Scientist: The target is an EthD family reductase from Halieaceae, and the site spans a helical stretch, a loop and neighboring strands. The binder is a 78-residue minibinder.

Target sequence: MYCMTVEYPKTDNSTFDYDYFRDHHVPLCVHLFADHGYVGAVMRSHGGKKPGAGDLNWVAIDLLFESKDKLQEALAGGGAEVSADVPNYTNVKPHMSFSEVTLYLV

Starting binder: SEARKEFLLDVKDFFAEFFLEMLEEEVEEYREARAEAGEDPESEDVEDELEALIERYKRLAEKFLENFEEVFEERFNA

Here is the predicted structure of the unmutated complex.
């Protein structure tokens, strides 16, 4: 299992449309990645029920895929359209990283 | 609009660099796996398999860039 982590850092002049992100962008990503080994996602906020004052990020989200190869296919097939939607909800340049899931405990 | 175009181009460049970094990691991992199996990590057979891996990456990156150009034309060219 492989993970793409996307973080939107809060800065003094940053904006983030949480309702658009939740209701439009996330469904777009799920639609575009569904056939490329998408497993699920975890959306996180630092210290709050939803993004707001005191959080380090507007949003932090972990996207889970069956394998590294499937994540690569997803980015090649849907990454351009996902990226083009980002300015519709934020002026933040996201920080992206990739990691292998070495332990998942429920 | 001009800020949106600049942002999209920056993201394109970021993803292109990321595909290269993933390729570099896969090449290193493949060589290490062959060495752990007792094989010469620089043999001709290993190099042939690495060439196939590099070609796969190239095709994926080309697909991404082609889709990006199409999205750019749809979103910013009236």
């Amino acid at each position: 299992m492989y993970c793409m982590t996307v973080e939107y850092p809060k800065t003094d002049n940053s904006t983030f449309d949480y309702d658009y992100f939740r209701d439009h962008h996330v469904p777009l990503c799920v639609h575009l990645f569904a056939d490329h080994g998408y497993v699920g996602a975890v959306m996180r906020s630092h210290g709050g029920k939803k993004p707001g004052a005191g959080d380090l990020n507007w949003v932090a989200i972990d996207l889970l895929f069956e394998s590294k190869d499937k994540l690569q296919e997803a980015l090649a097939g849907g990454g351009a359209e996902v990226s083009a939607d980002v300015p519709n909800y934020t002026n933040v340049k996201p920080h992206m990283s990739f990691s292998e899931v070495t332990l998942y405990l429920v | 609009s001009e800020a949106r175009k600049e942002f999209l181009l920056d993201v394109k460049d970021f993803f292109a660099e990321f595909f290269l970094e993933m390729l570099e990691e896969e090449v290193e991992e493949y060589r290490e796996a062959r060495a752990e199996a007792g094989e010469d990590p620089e043999s001709e057979d290993v190099e042939d398999e690495l060439e196939a891996l590099i070609e796969r990456y190239k095709r994926l990156a080309e697909k991404f860039l082609e889709n990006f150009e199409e999205v750019f034309e749809e979103r910013f060219n009236a």

How should I read the outcomes?

Colleague: All structures and shifts in binding are computed, with no measurement to confirm them. Each design is compared with the parent sequence, the best so far, and its mutations carry forward only if it ranks better.

Scientist: In the binder's first helix, F7 rests on target V86, P87, K93 and P94. In its second, R75 meets target A84. What do F7D and R75L do?

Colleague: The ranking hardly moves. D7 has no lasting contact and L75 only grazes A84. The contacts don't explain why losing the ring costs so little.

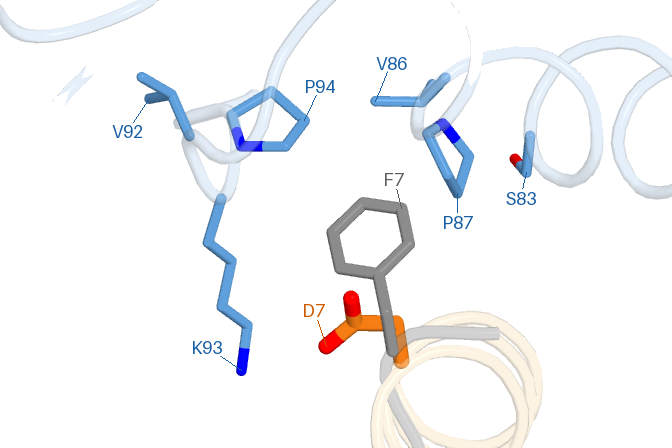
F7D is shown near target V86, P87 and K93, with the old side chain gray, the new one orange and target residues blue. In every panel, a dashed line is a polar contact in that particular model; the text follows the consensus of the predictions, so the two can differ.

Scientist: What about V46T, F64Y and V71L in the second helix? V46 is off the interface, F64 touches target A76 and G79, and V71 touches A80.

Colleague: This design ranks better and becomes the parent sequence. Y64 lies on target G79 and A80 and hydrogen-bonds to S83, L71 spans A80 and E81, and T46 makes no contact. The added hydroxyl and longer reach may both help.

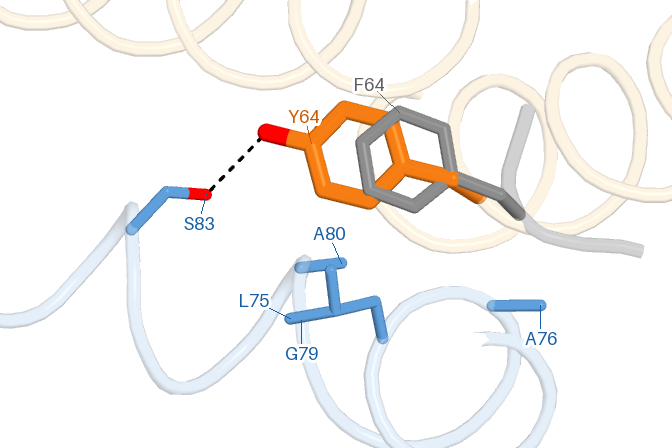
F64Y is shown with target A76, G79, A80 and S83.

Scientist: And E6Q with E26I in the first helix? E6 has no partner, while E26 forms a salt bridge with target K68.

Colleague: It is a poorer predicted binder. Q6 stays free, and I26 touches K68 without pairing its charge. Binder E25 takes over the bridge, so the cost may lie elsewhere, perhaps in V11 leaving target S83 and V86.

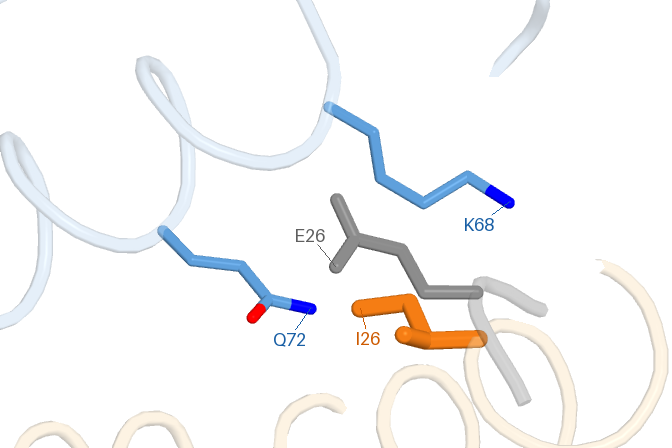
E26I is shown near target K68 and Q72, with the old binder overlaid on the new pose.

Scientist: Binder F14 contacts target P94, H95 and M96; M22 contacts K68, Q72 and F98; and K63 contacts A76. How do F14S, M22L and K63R fare?

Colleague: They are computed to be favorable, and all are kept. S14 touches target K93, L22 retains Q72 and F98, and R63 stays on A76. Leucine may fit with less flexibility than methionine, but no mutation can be credited alone.

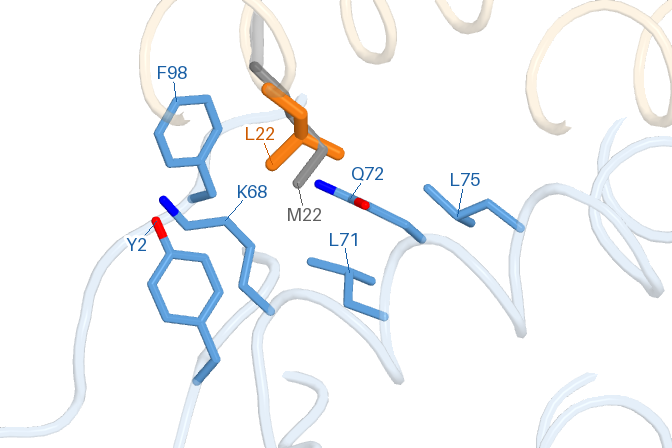
M22L is shown among target K68, Q72, L75 and F98.

Scientist: What of F19Y, Y57S and Y64M? F19 leans on target L75, second-helix Y57 on Q72, and Y64 on G79 and A80 while bonding to S83.

Colleague: The design ranks worse. Y19 and S57 both hydrogen-bond to target Q72, and M64 touches L75, A76 and G79. The new bonds may not repay the lost aromatic packing and S83 bond.

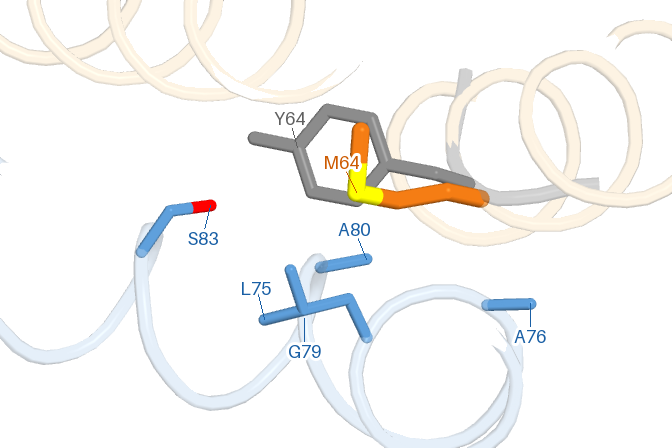
Y64M is shown beside target L75, A76, G79 and S83.

Scientist: Binder E21 touches target F98, R63 touches A76, and F68 touches S83. What happens with E21R, R63M and F68L?

Colleague: They are computed to be unfavorable. R21 bonds to the backbone of target M96, M63 keeps A76, and L68 shifts to A80. Binder Y64 loses its S83 bond, which could outweigh the gain.

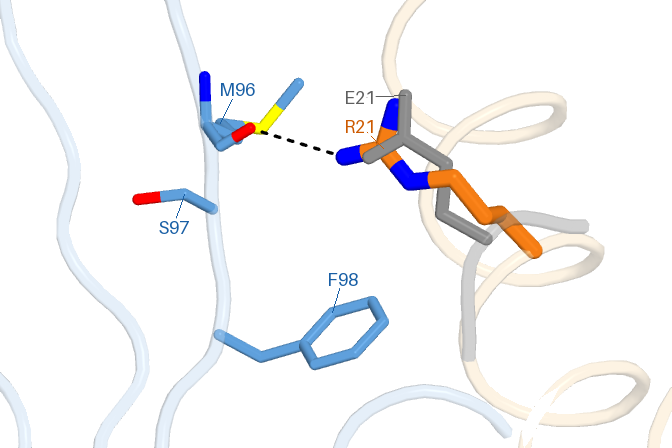
E21R is shown alongside target M96, S97 and F98.

Scientist: And F18L with Y64L? F18 nestles among target M4, L75, M96, S97 and F98, while Y64 meets G79, A80 and S83.

Colleague: That makes a far poorer predicted binder. L18 keeps the same neighbors, but L64 touches only target G79. Leucine probably underfills one or both places, and it cannot bond to S83.

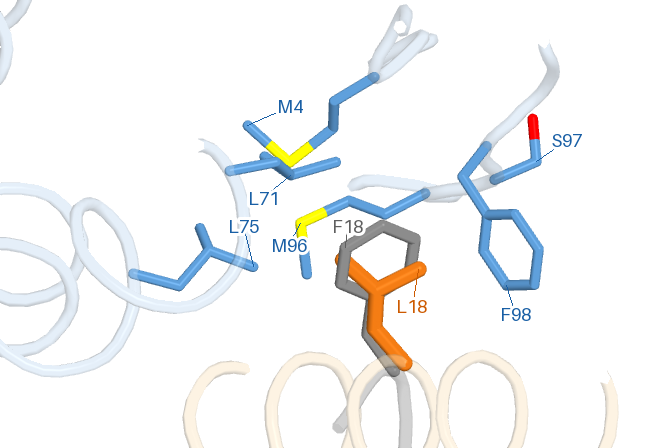
F18L is shown among target M4, L75, M96 and F98.

Scientist: Suppose Y64L comes with D10L and R63F. Y64 has those same partners, D10 skims target K93, and R63 rests on A76.

Colleague: It ranks far worse, with no reliable placement of the binder to interpret. Every replacement of Y64 so far accompanies a decline, suggesting that the tyrosine matters.

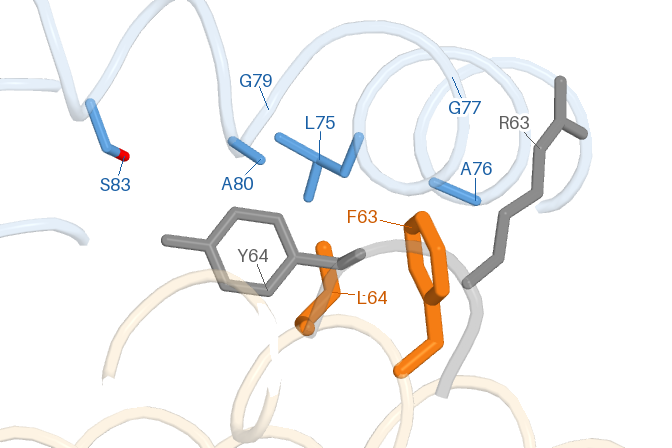
Y64L and R63F are shown near target A76, G79, A80 and S83.

Scientist: What about D10G and F15M? D10 skims target K93, and first-helix F15 sits against S83 and M96.

Colleague: The pair gives a better predicted binder and joins the parent sequence. G10 still hardly reaches target K93, while M15 contacts L75 and M96. A flexible chain may settle into this hydrophobic patch more easily than a ring, though its effect isn't isolated.

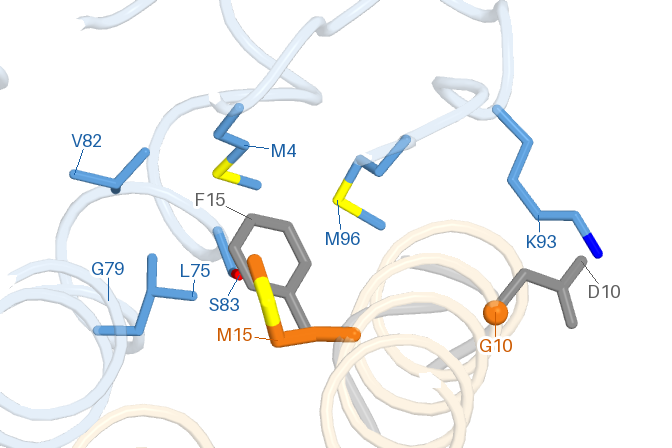
F15M and D10G are shown with target L75, S83, K93 and M96.

Scientist: Binder R4 touches target P87 and hydrogen-bonds to N88, L8 covers A84 and P87, and F19 meets L75. How do R4W, L8M and F19Y compare?

Colleague: They rank far worse. W4 lies on target P87 and N88, M8 keeps only A84, and Y19 trades L75 for a bond to the A76 backbone. Both designs containing F19Y decline, so a hydroxyl may suit this spot poorly.

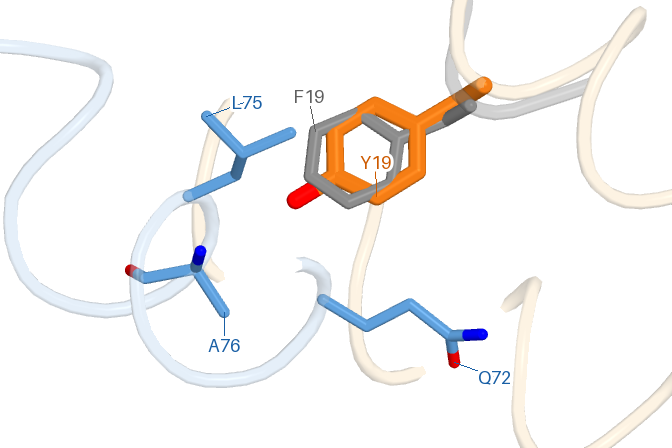
F19Y is shown beside target Q72, L75 and A76.

Scientist: And R4M with R56Y? R4 engages target P87 and N88, and second-helix R56 forms a salt bridge with D69.

Colleague: This ranks better, so both carry forward. Binder M4 keeps target P87, Y56 has no stable contact, and Y64 adds packing against S83. Methionine may suit the nonpolar proline ring, but with several polar interactions lost, the contacts don't fully explain the gain.

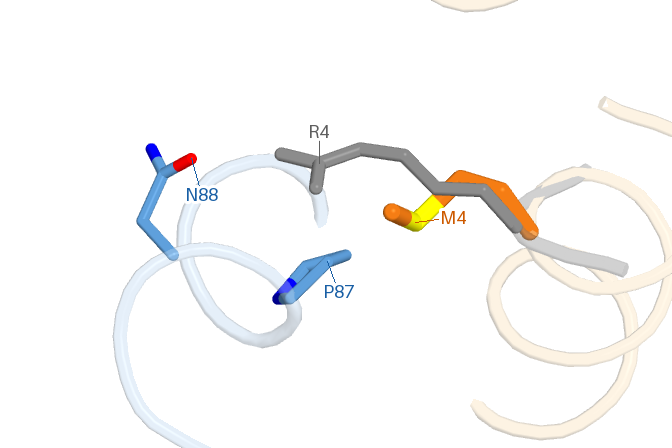
R4M is shown next to target P87 and N88.

Scientist: Binder N67 bonds to the backbone of target A76, and terminal A78 touches nothing on the target. What do N67T and A78N change?

Colleague: The design ranks about level. T67 rests on target A80 and N78 remains free, so packing may substitute for the bond.

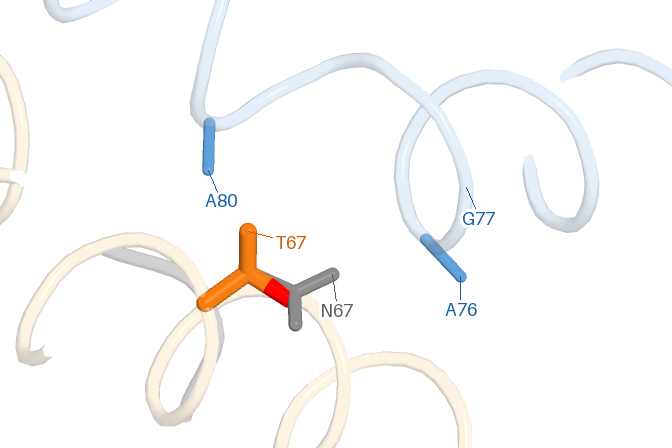
N67T is shown with target A76, G77 and A80.

Scientist: What about V11I and E26I? V11 touches target S83 and V86. E26 now touches K68, bonds to Q72 and sits near the like-charged D69.

Colleague: Predicted binding is essentially unchanged. I11 adds target P94, while I26 keeps only K68. Extra packing and relief from repulsion may balance the lost bond.

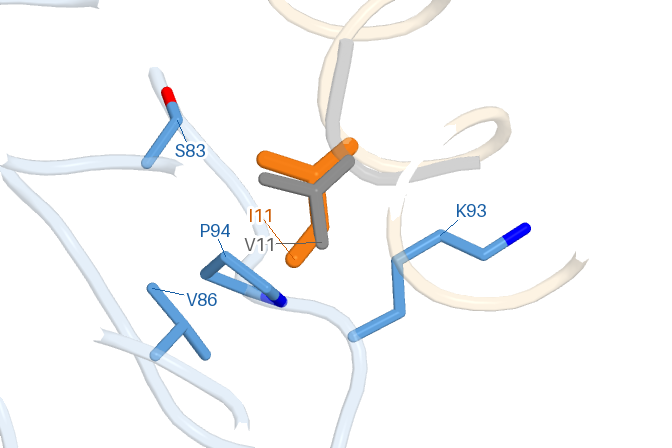
V11I is shown among target S83, V86, K93 and P94.

Scientist: Binder R63 and N67 both engage target A76. How do R63Q and N67F fare?

Colleague: They are computed to be roughly neutral. Q63 stays on target A76 and F67 lies over A80 and E81, again suggesting that the backbone bond is replaceable.

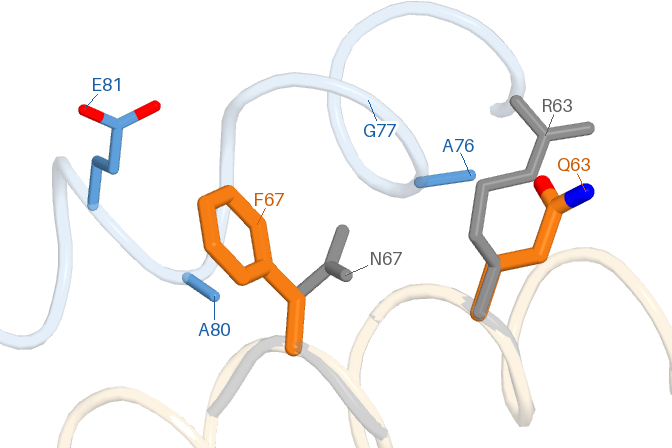
N67F and R63Q are shown near target A76, A80 and E81.

Scientist: And L60N with F68Y? In the second helix, L60 contacts target Q72 and A76, and F68 contacts S83.

Colleague: That design ranks far worse. N60 keeps the same partners and Y68 adds target A80, but binder L8, V11 and L22 lose some packing. Polar groups in place of hydrophobic ones may disturb how the helices sit.

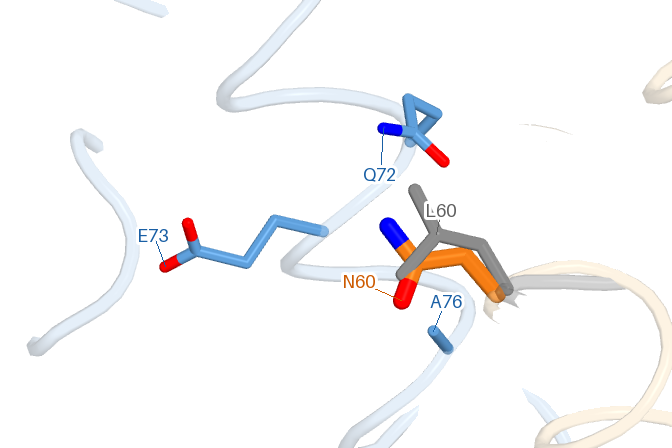
L60N is shown beside target Q72, E73 and A76.

Scientist: What follows from L23E and E26Q? L23 has no steady partner, and E26 lies by target K68, D69 and Q72.

Colleague: The ranking stays about the same. E23 just brushes target Q72, while Q26 keeps K68 and bonds to D69 and Q72. Such bonds may gain little because water competes for them.

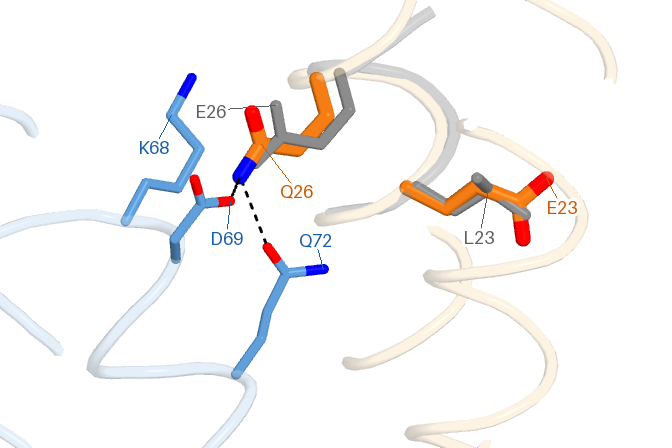
E26Q and L23E are shown with target K68, D69 and Q72.

Scientist: Binder L22 contacts target K68, Q72 and F98, R63 meets A76, and F68 meets S83. What about L22K, R63V and F68S?

Colleague: They are computed to be strongly unfavorable, and no dependable complex emerges. A positive charge beside target K68 and F98 could be responsible, as could losing the binder's F68 ring.

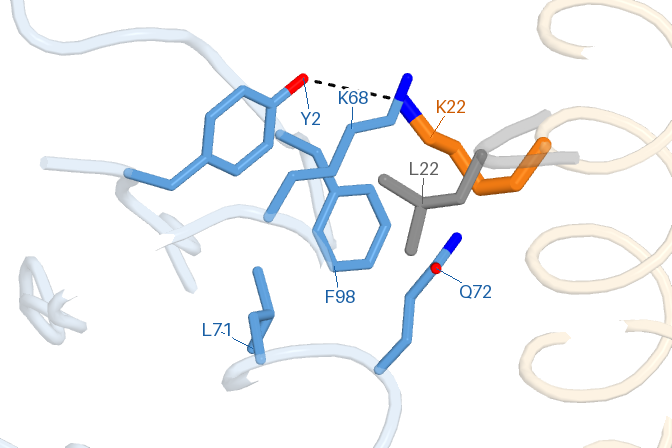
L22K is shown among target Y2, K68, Q72 and F98.

Scientist: And L8I, S14W and N67F? L8 covers target A84 and P87, S14 grazes K93 and M96, and N67 bonds to A76.

Colleague: This is a far poorer predicted binder, whose position is uncertain. N67F is tolerated in an earlier design, so suspicion falls on tryptophan's bulk or isoleucine's branching.

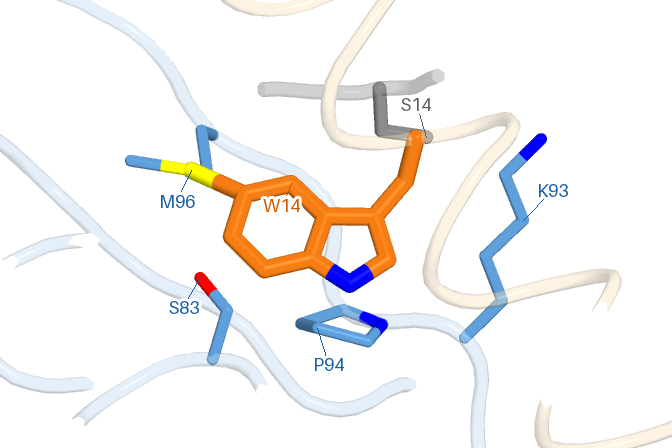
S14W is shown near target K93, P94 and M96.

Scientist: What do M15R and L22A do? M15 touches target L75 and M96, and L22 touches K68, Q72 and F98.

Colleague: The pair ranks far worse and yields no trustworthy arrangement. Burying a charge and shrinking a hydrophobic side chain could each undermine the first helix's packing.

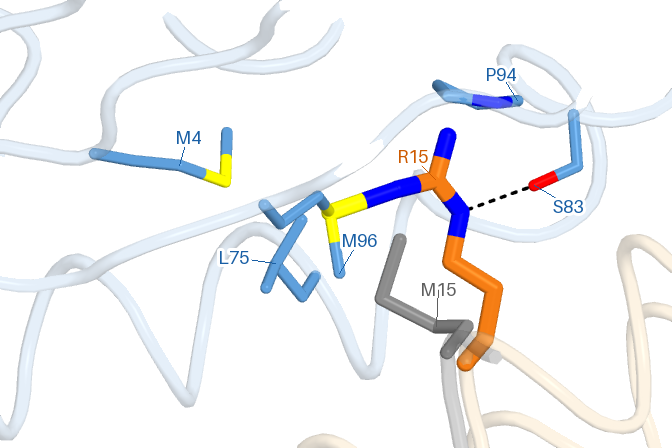
M15R is shown among target M4, L75 and M96.

Scientist: Which design is best overall?

Colleague: The one carrying R4M, D10G, F14S, F15M, M22L, V46T, R56Y, K63R, F64Y and V71L. It ranks far better than the start, with a confidently predicted interface.

Final binder: SEAMKEFLLGVKDSMAEFFLELLEEEVEEYREARAEAGEDPESEDTEDELEALIEYYKRLAERYLENFEELFEERFNA

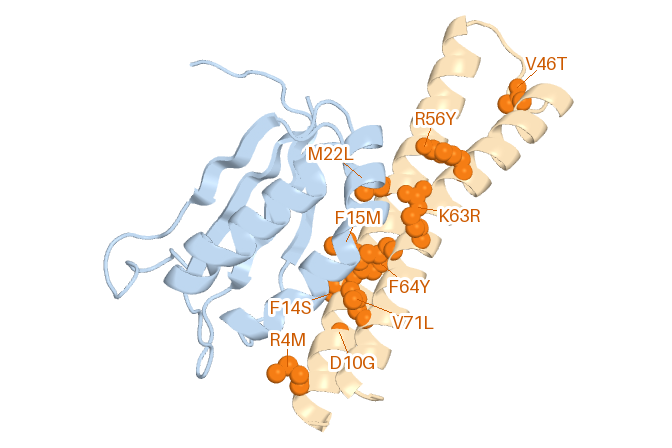
The whole final complex is shown with the target pale blue, the binder pale orange and side chains that differ from the start as orange spheres.

Scientist: So what does this target want from a binder?

Colleague: The predictions favor a hydrophobic first helix, with flexible M15, aromatic F18 and F19, and aliphatic L22 covering the patch around target L75, M96 and F98. Binder M4, F7, L8 and V11 extend that face toward target V86 and P87. On the second helix they favor Y64, with its ring on target G79 and A80 and its hydrogen bond to S83, flanked by nonpolar L60, F68 and L71.

Because the mutations come in groups, individual preferences are inferences. Still, the predictions argue against positive charge at binder positions 15 and 22, smaller side chains at 18, 64 and 68, added polarity at 19 and 60, and great bulk at 14. Positions 63 and 67 appear more permissive, and extra hydrogen bonds at the rim bring little predicted benefit.